# Fitting a nanobody to a Fis family transcriptional regulator

A protein surface that mixes charged and hydrophobic side chains poses a double problem: a binder must cover the greasy patches without stripping water from charges that it leaves unpaired. The largely helical site considered here, on a Fis family transcriptional regulator from Burkholderiaceae, is such a surface. All structures and binding changes described are computational predictions, not experimental observations.

The target, possibly one domain of the protein: MLLPLSSAKVRALSLENHLALATVRAGGGDLDQISCLIRVVYLAYFMRNETTSGVDLGAYRDAEAVLDACLKRVEQDEPCLLLDQEQRIVERVLALHDEQLAAAPKFRYLEAWEQLQRFVASGKPSPIRALSAG

The starting nanobody and first lead: QVQLVESGGALVQPGGSLRLSCAASGFTFSDYSMRWYRQAPGKEREWVATIFAGSGLTAYEDSVKGRFTISRDDARNTVYLQMNSLKPEDTAVYYCAKRDDKSSSSRGPLSWGQGTQVTVSS

Structure prediction before any mutation:
């Protein structure tokens, strides 16, 4: 039996992730919070097979697109204030990730981080699988 | 004093590739996210790509996504821009940049290099 993340660790990660979203939602987010949220979307994508609810690739693509748009606005010195629909899109992935953190063995979480590091080294624009047929 | 020195700009044909470098000094390089901007003649300077400190995650402007790759070497205090499948509309002076403040505010002033000219023409 593979050991899970402790309940205390799961709660701490979840709190950190949801606080980052709340900060961005209120218009107080900076590049650190946006980067944190993008990382969470990618970790959730890498862990998508750890739960049955995580199979919809559209959820990860939509959250990536929202956060990329927010990043672009901040880089151009514009405020990043999420619309209600945009907030829900990102919150859905954070909720999927909460389920993954609770369900997966610790080794799977560490493996997702390793996949993230490989993606970073690859230079590709996104790790999320594109829709087939274009 | 902060110094950012871009190099590697050249004249290339459409479809070609080019790698830009930016040598950085005067600050703790690994603590700062690094950026490339470009400015075409008669146009405003526009953001191209960012590589975040720590995580190494990247972000790109839509027109370069999939063609350009930003990377960094913290040991050499250098940020790179690999540009593939170059188009005439990529013609610009390319600038390496950082925010002066690594705090939670991403809206502080930018420090810039002097730029390097990239020209894509047949």
């Amino acid at each position: 039996m593979l050991l899970p993340l402790s309940s205390a660790k799961v709660r701490a990660l979840s709190l950190e992730n949801h606080l980052a979203l709340a900060t961005v939602r209120a218009g107080g987010g900076d590049l650190d919070q946006i980067s944190c949220l993008i990382r969470v979307v990618y970790l959730a994508y890498f862990m998508r097979n750890e739960t049955t609810s995580g199979v919809d690739l559209g959820a990860y693509r939509d959250a990536e697109a929202v956060l990329d748009a927010c990043l672009k606005r901040v880089e151009q010195d514009e405020p990043c204030l999420l619309l209600d629909q945009e907030q829900r899109i990102v919150e859905r992935v954070l909720a999927l990730h909460d389920e993954q953190l609770a369900a997966a063995p610790k080794f799977r979480y560490l493996e997702a981080w390793e996949q993230l590091q490989r993606f970073v080294a690859s230079g590709k624009p996104s790790p999320i699988r594109a829709l087939s047929a274009g | 004093q902060v110094q950012l020195v871009e190099s590697g700009g050249a004249l290339v044909q459409p479809g070609g590739s080019l790698r830009l470098s930016c040598a950085a000094s005067g600050f703790t390089f690994s603590d700062y996210s690094m950026r490339w901007y470009r400015q075409a003649p008669g146009k405003e300077r526009e953001w191209v790509a960012t590589i975040f400190a720590g995580s190494g995650l990247t972000a790109y402007e839509d027109s370069v996504k999939g063609r350009f790759t930003i990377s960094r070497d913290d040991a050499r205090n250098t940020v790179y821009l690999q540009m593939n499948s170059l188009k005439p509309e990529d013609t610009a002076v390319y600038y390496c940049a950082k925010r002066d403040d690594k705090s939670s505010s991403s809206r502080g002033p930018l420090s810039w290099g002097q730029g390097t000219q990239v020209t894509v023409s047949s």

Residues are numbered sequentially along each chain, not by an antibody scheme.

## 1. Candidate p.Phe52Ser

The predicted affinity conferred by p.Phe52Ser trails that of the current lead. Binder Phe52, in CDR2, rests against target Leu31, Ser35 and Leu71. The serine variant cannot be placed reliably, but a small hydroxyl group is presumably a poor replacement for a ring that covers two leucines.

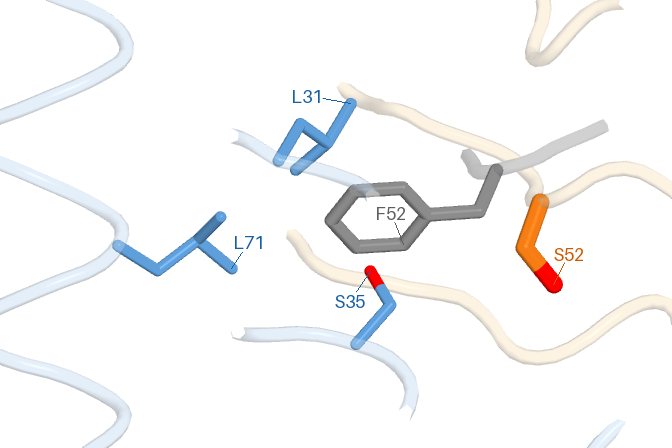
Binder p.Phe52Ser, with the old side chain in gray, the new one in orange, and target Leu31, Ser35 and Leu71 in blue. Only one of the repeated predictions is pictured each time, with dashes for its possible hydrogen bonds; the text follows the consensus of the predictions, so the two can differ.

## 2. Candidate p.Arg35Leu

The p.Arg35Leu variant is predicted to bind less strongly. In CDR1, binder Arg35 lies against target Glu75 and forms a salt bridge with it. No dependable structure emerges with leucine, which has no charge to offer the carboxylate and so probably leaves it poorly compensated.

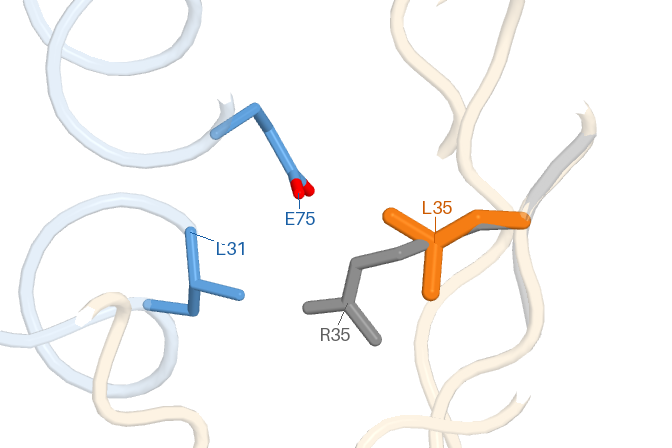
Binder p.Arg35Leu overlaid on the lead's pose, with target Leu31 and Glu75.

## 3. Candidate p.Ser106Val

Assuming the binder acquires p.Ser106Val, the complex is expected to be less stable. Binder Ser106, in CDR3, only grazes target Val74 and Asp77, and the variant's placement is uncertain. Such faint contacts do not explain the loss.

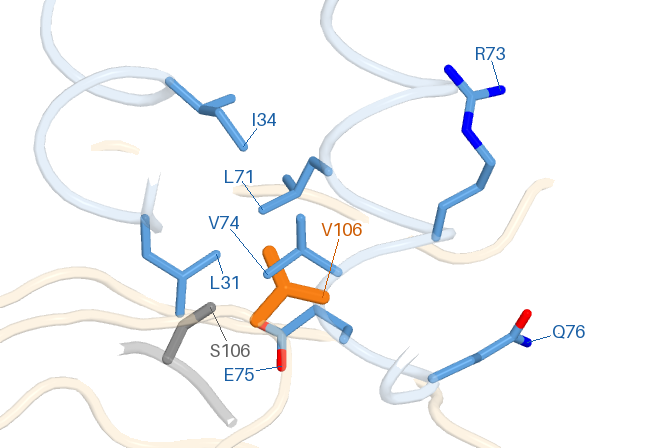
Binder p.Ser106Val overlaid on the lead's pose, with target residues including Leu31, Val74 and Glu75.

## 4. Candidate p.Gly56Glu with p.Ser106Gly

Together, p.Gly56Glu and p.Ser106Gly destabilize the modelled complex. Binder Gly56, in CDR2, just reaches target Val120, while binder Ser106 brushes target Val74 and Asp77. One loop gains bulk and charge as the other gains flexibility. The variant has no trustworthy pose, and either substitution could be responsible.

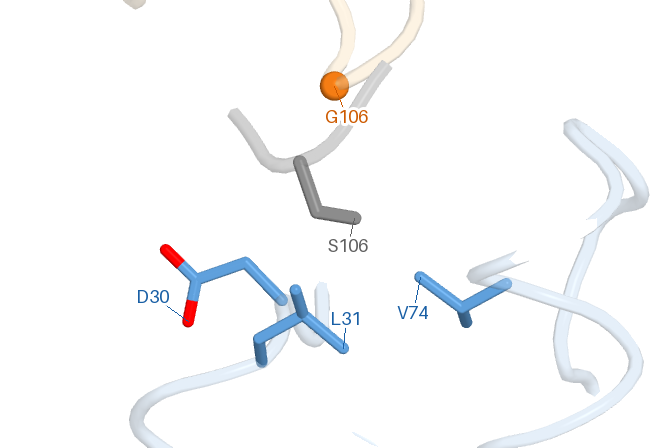
Binder p.Ser106Gly overlaid on the lead's pose, with target Asp30, Leu31 and Val74.

## 5. Candidate p.Ser55Asp

The computed affinity with p.Ser55Asp falls below that of the current lead. Binder Ser55, in CDR2, lightly touches target Ser35 and Val120. Where the aspartate would sit is unresolved, but neither neighbour carries a positive charge, so the cost of dehydrating a carboxylate may go unrepaid.

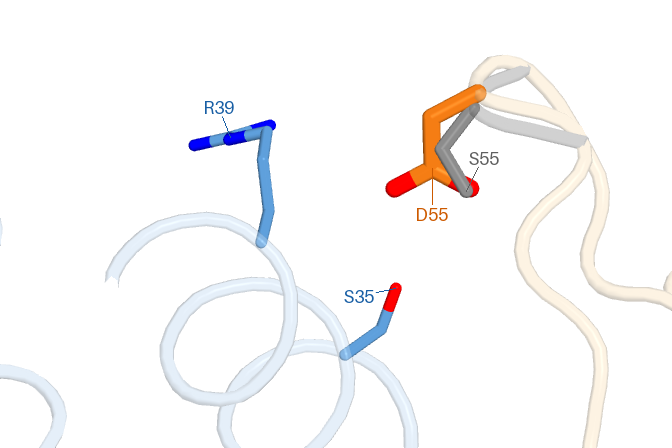
Binder p.Ser55Asp overlaid on the lead's pose, with target Ser35 and Arg39.

## 6. Candidate p.Arg99Gly

The p.Arg99Gly variant is expected to bind less strongly, so the starting design remains the lead. Binder Arg99, in CDR3, forms a salt bridge with target Asp77. Glycine cannot make that pair and may also loosen the loop, although there is no reliable structure to confirm either effect.

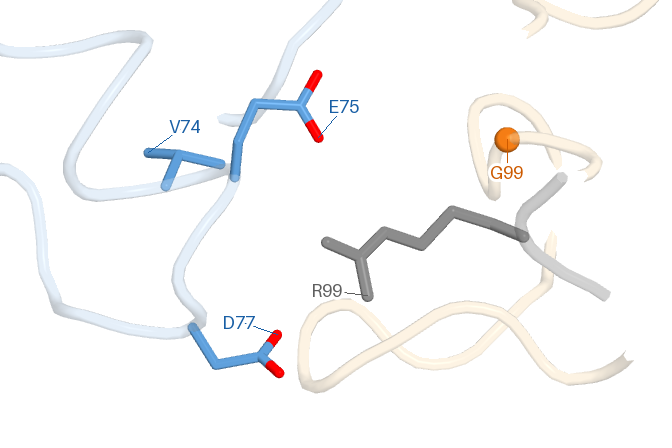
Binder p.Arg99Gly overlaid on the lead's pose, with target Val74, Glu75 and Asp77.

## 7. Candidate p.Leu57Phe with p.Ser105Arg

If the binder acquires p.Leu57Phe and p.Ser105Arg, the complex is predicted to be more stable, and both are carried forward. In CDR2, binder Leu57 contacts target Arg39 and Tyr42, whereas phenylalanine spreads across target Ser35, Ile38, Arg39, Leu116 and Val120. CDR3 position 105 only skims target Asp30, before and after.

Broader hydrophobic burial plausibly outweighs a new, potentially repulsive approach of binder Asp62 to target Asp68. Neither substitution is tested alone, however, so the credit cannot be assigned.

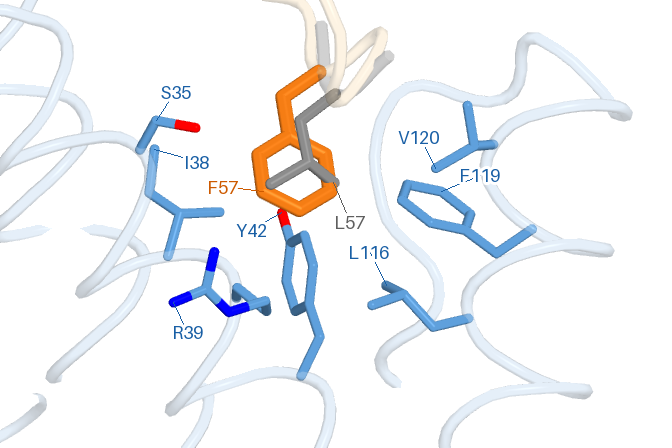
Binder p.Leu57Phe among target Ser35, Ile38, Arg39, Tyr42, Leu116, Phe119 and Val120.

## 8. Candidate p.Gly56Gln

The predicted outcome of p.Gly56Gln is a destabilized complex. Binder Gly56 makes marginal contact with target Val120, and the glutamine variant finds no well-defined position. This part of CDR2 may lack room for a side chain or need glycine's backbone freedom. Either would also fit the glutamate in candidate 4.

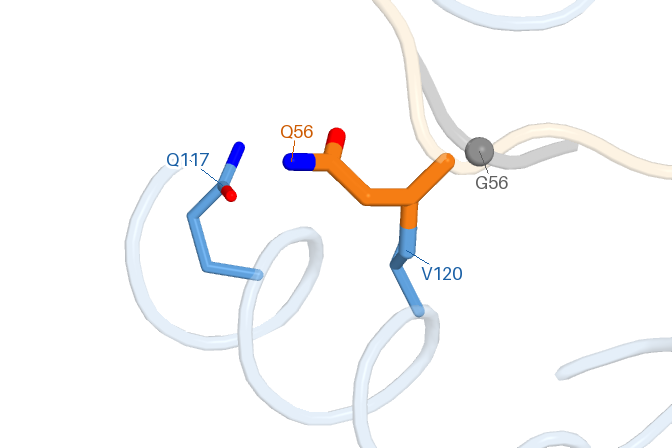
Binder p.Gly56Gln with target Gln117 and Val120.

## 9. Candidate p.Arg107Lys

The predicted affinity conferred by p.Arg107Lys exceeds that of the current lead, and the substitution is kept. Binder Arg107, in CDR3, grazes target Asp77, Glu78 and Pro79, while lysine retains the charge but has no persistent partner. Binder Asp62 no longer crowds target Asp68, which may help, but the local contacts do not explain the gain.

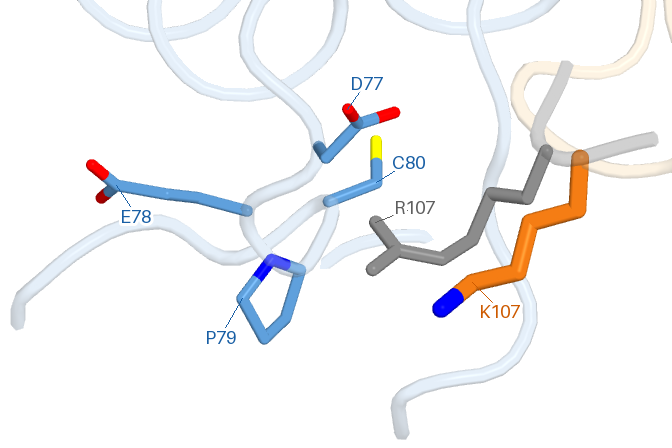
Binder p.Arg107Lys with target Asp77, Glu78, Pro79 and Cys80.

## 10. Candidate p.Phe52Lys with p.Phe57Leu

The variant with p.Phe52Lys and p.Phe57Leu is predicted to bind far less strongly. Binder Phe52 covers target Leu31 and Leu71 in the lead. Lysine gives up Leu71 and lies along target Leu31, Asp32 and Ser35, forming a salt bridge with Asp32. Leucine at binder position 57 keeps target Ser35 and Ile38 but loses Arg39, Tyr42, Leu116 and Val120.

Elsewhere, binder Ser104 gains a hydrogen bond to target Asp32, and binder Ser106 leaves target Leu31. The new polar interactions apparently cannot replace the packing of both rings, though each substitution's share is unknown.

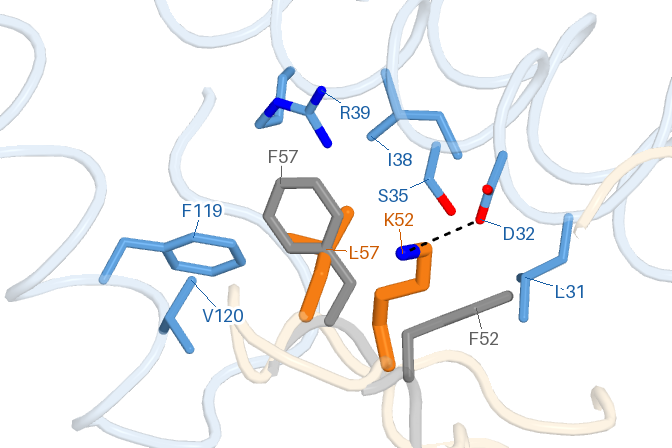
Binder p.Phe52Lys and p.Phe57Leu with target residues including Leu31, Asp32, Ser35, Ile38 and Val120.

## 11. Candidate p.Ser33His

With p.Ser33His, the complex is expected to be more stable, and this candidate becomes the lead. Binder Ser33, in CDR1, has no lasting target contact. Histidine reaches farther, resting on target Leu31 and hydrogen bonding to target Asp32, so its polar ring seems suited to this boundary between greasy and charged surface.

Binder Arg105 also gains a salt bridge with target Asp32. At target Glu75, binder Thr50 adds packing and binder Tyr37 recovers a hydrogen bond to the backbone that is present in the starting design.

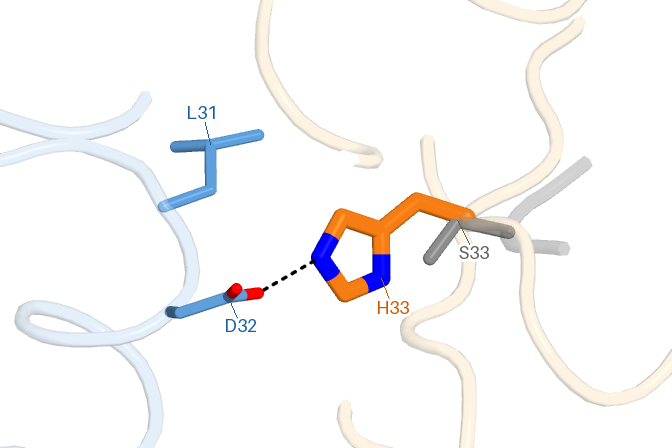
Binder p.Ser33His with target Leu31 and Asp32.

## 12. Candidate p.Ala59Val

The substitution p.Ala59Val leaves predicted stability about unchanged and is not carried forward. Either side chain at this CDR2 position meets target Leu71. With valine, binder Tyr37 loses its bond to the target Glu75 backbone and binder Trp47 leaves target Leu71, but binder Lys65 escapes the like charge of target Lys72. These effects may roughly cancel.

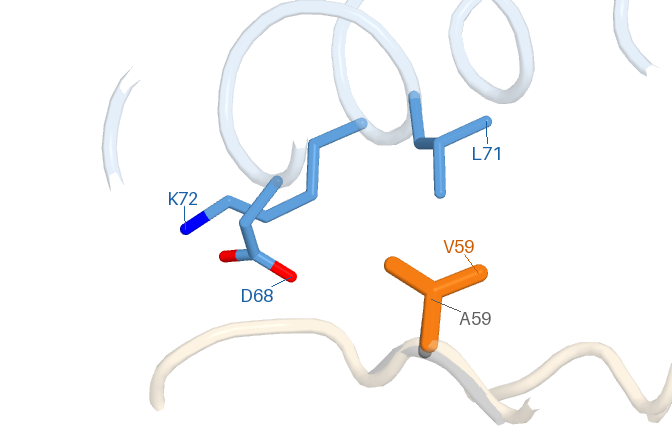
Binder p.Ala59Val with target Asp68, Leu71 and Lys72.

## 13. Candidate p.Arg99His

The computed affinity conferred by p.Arg99His trails that of the current lead by a wide margin. The salt bridge to target Asp77 disappears and the binder docks differently, with histidine just brushing target Val120. Histidine is shorter than arginine and mostly neutral. Taken with the glycine result, this suggests that the position needs reach and positive charge.

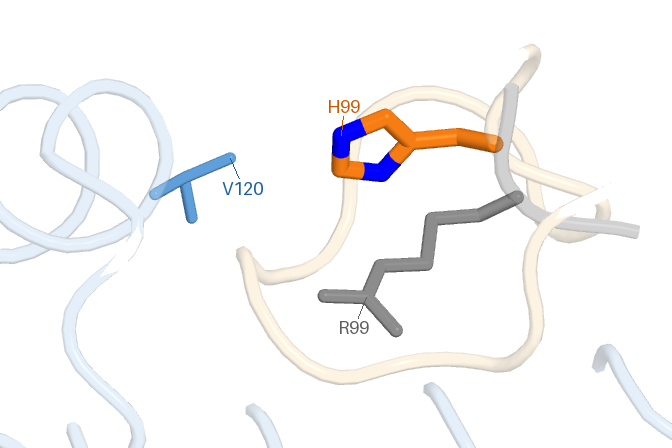
Binder p.Arg99His near target Val120, with the lead overlaid on the new pose.

## 14. Candidate p.Ser106Val

On the current lead, the p.Ser106Val variant is again predicted to bind less strongly. Binder Ser106 now sits against target Asp30, whereas valine holds no steady contact. Binder Lys107 also loses its contact with target Asp30, and binder Trp47 parts from target Leu71. A branched, nonpolar side chain may disturb how CDR3 settles.

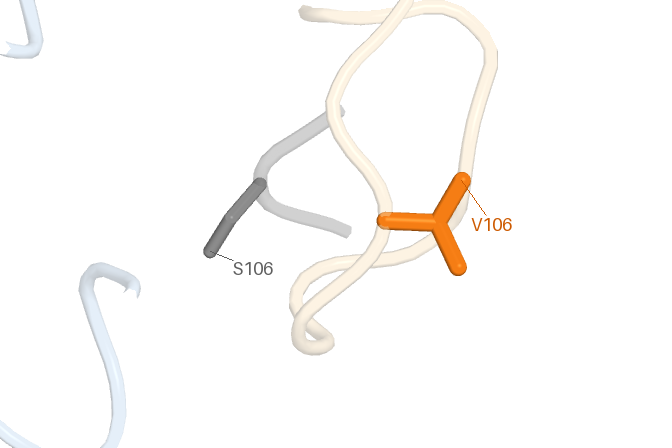
Binder p.Ser106Val, with the lead overlaid on the new pose and no target residue near enough to draw.

## 15. Candidate p.Phe52Ser

Assuming the current lead acquires p.Phe52Ser, the modelled complex is less stable. Serine keeps none of the ring's contacts with target Leu31, Ser35 and Leu71, and the binder shifts. Binder Thr50 transfers its packing from target Glu75 to Leu31, while binder Phe57 trades target Tyr42 and Leu116 for Leu31 and Leu71. The neighbours appear to fill the vacancy at the expense of their own contacts.

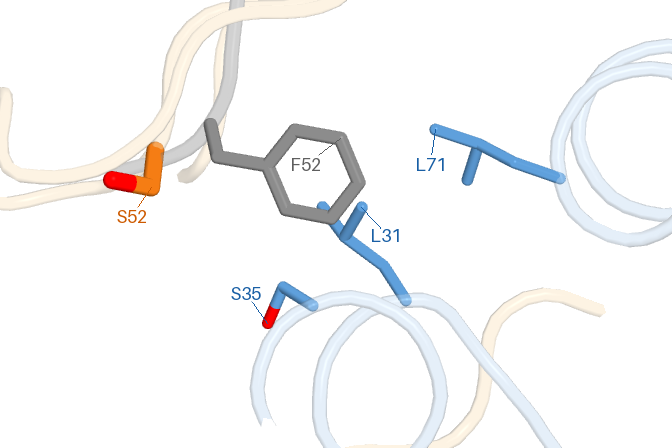
Binder p.Phe52Ser with target Leu31, Ser35 and Leu71.

## 16. Candidate p.Arg35Leu

On the current lead, p.Arg35Leu is predicted to destabilize the complex greatly. Binder Arg35 still pairs with target Glu75, and leucine again yields no credible pose. The gains elsewhere seemingly do not make this salt bridge dispensable.

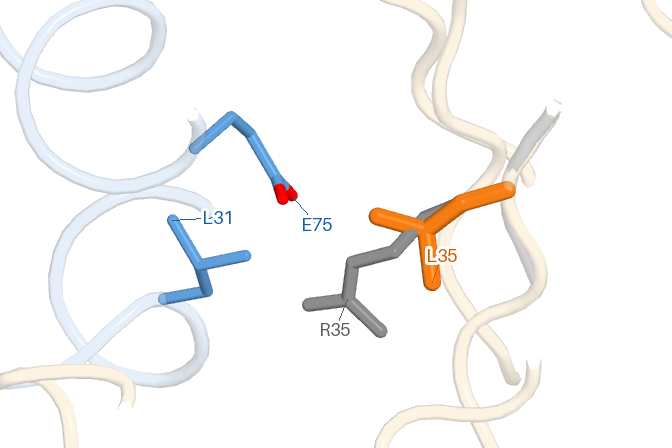
Binder p.Arg35Leu overlaid on the lead's pose, beside target Leu31 and Glu75.

## What this target wants from a binder

The best design is candidate 11, which carries p.Ser33His, p.Leu57Phe, p.Ser105Arg and p.Arg107Lys. Its interface is modelled with confidence, and its predicted binding is far better than that of the starting design.

Its sequence: QVQLVESGGALVQPGGSLRLSCAASGFTFSDYHMRWYRQAPGKEREWVATIFAGSGFTAYEDSVKGRFTISRDDARNTVYLQMNSLKPEDTAVYYCAKRDDKSSRSKGPLSWGQGTQVTVSS

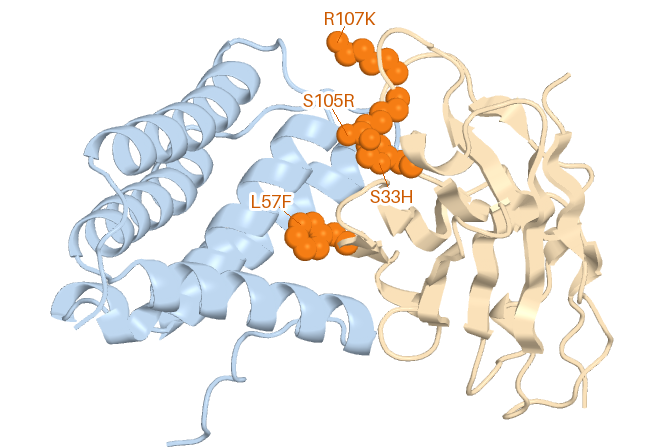
The whole final complex, with the target pale blue, the binder pale orange and the side chains that differ from the start as orange spheres.

The predictions favor long, positive side chains at binder positions 35 and 99, where arginines pair with target Glu75 and Asp77. Binder Tyr37, Trp47 and Thr50 also surround target Glu75, although they are not varied here.

They also favor aromatic packing from CDR2, with binder Phe52 over target Leu31 and Leu71, and binder Phe57 across target Ile38, Tyr42, Leu116 and Val120. The evidence for Phe57 comes only from paired substitutions. A ring that can hydrogen bond suits binder position 33, beside target Leu31 and Asp32. In CDR3, binder Arg105 pairs with that same aspartate, while binder Ser106 and Lys107 meet target Asp30.

The predictions argue against removing the charge at binder positions 35 or 99, giving up the ring at 52, or placing aspartate at 55, a long side chain at 56 or valine at 106. Overall, they favor aromatic cover for the target's hydrophobic patches, with positive or hydrogen-bonding partners for the acidic residues around them.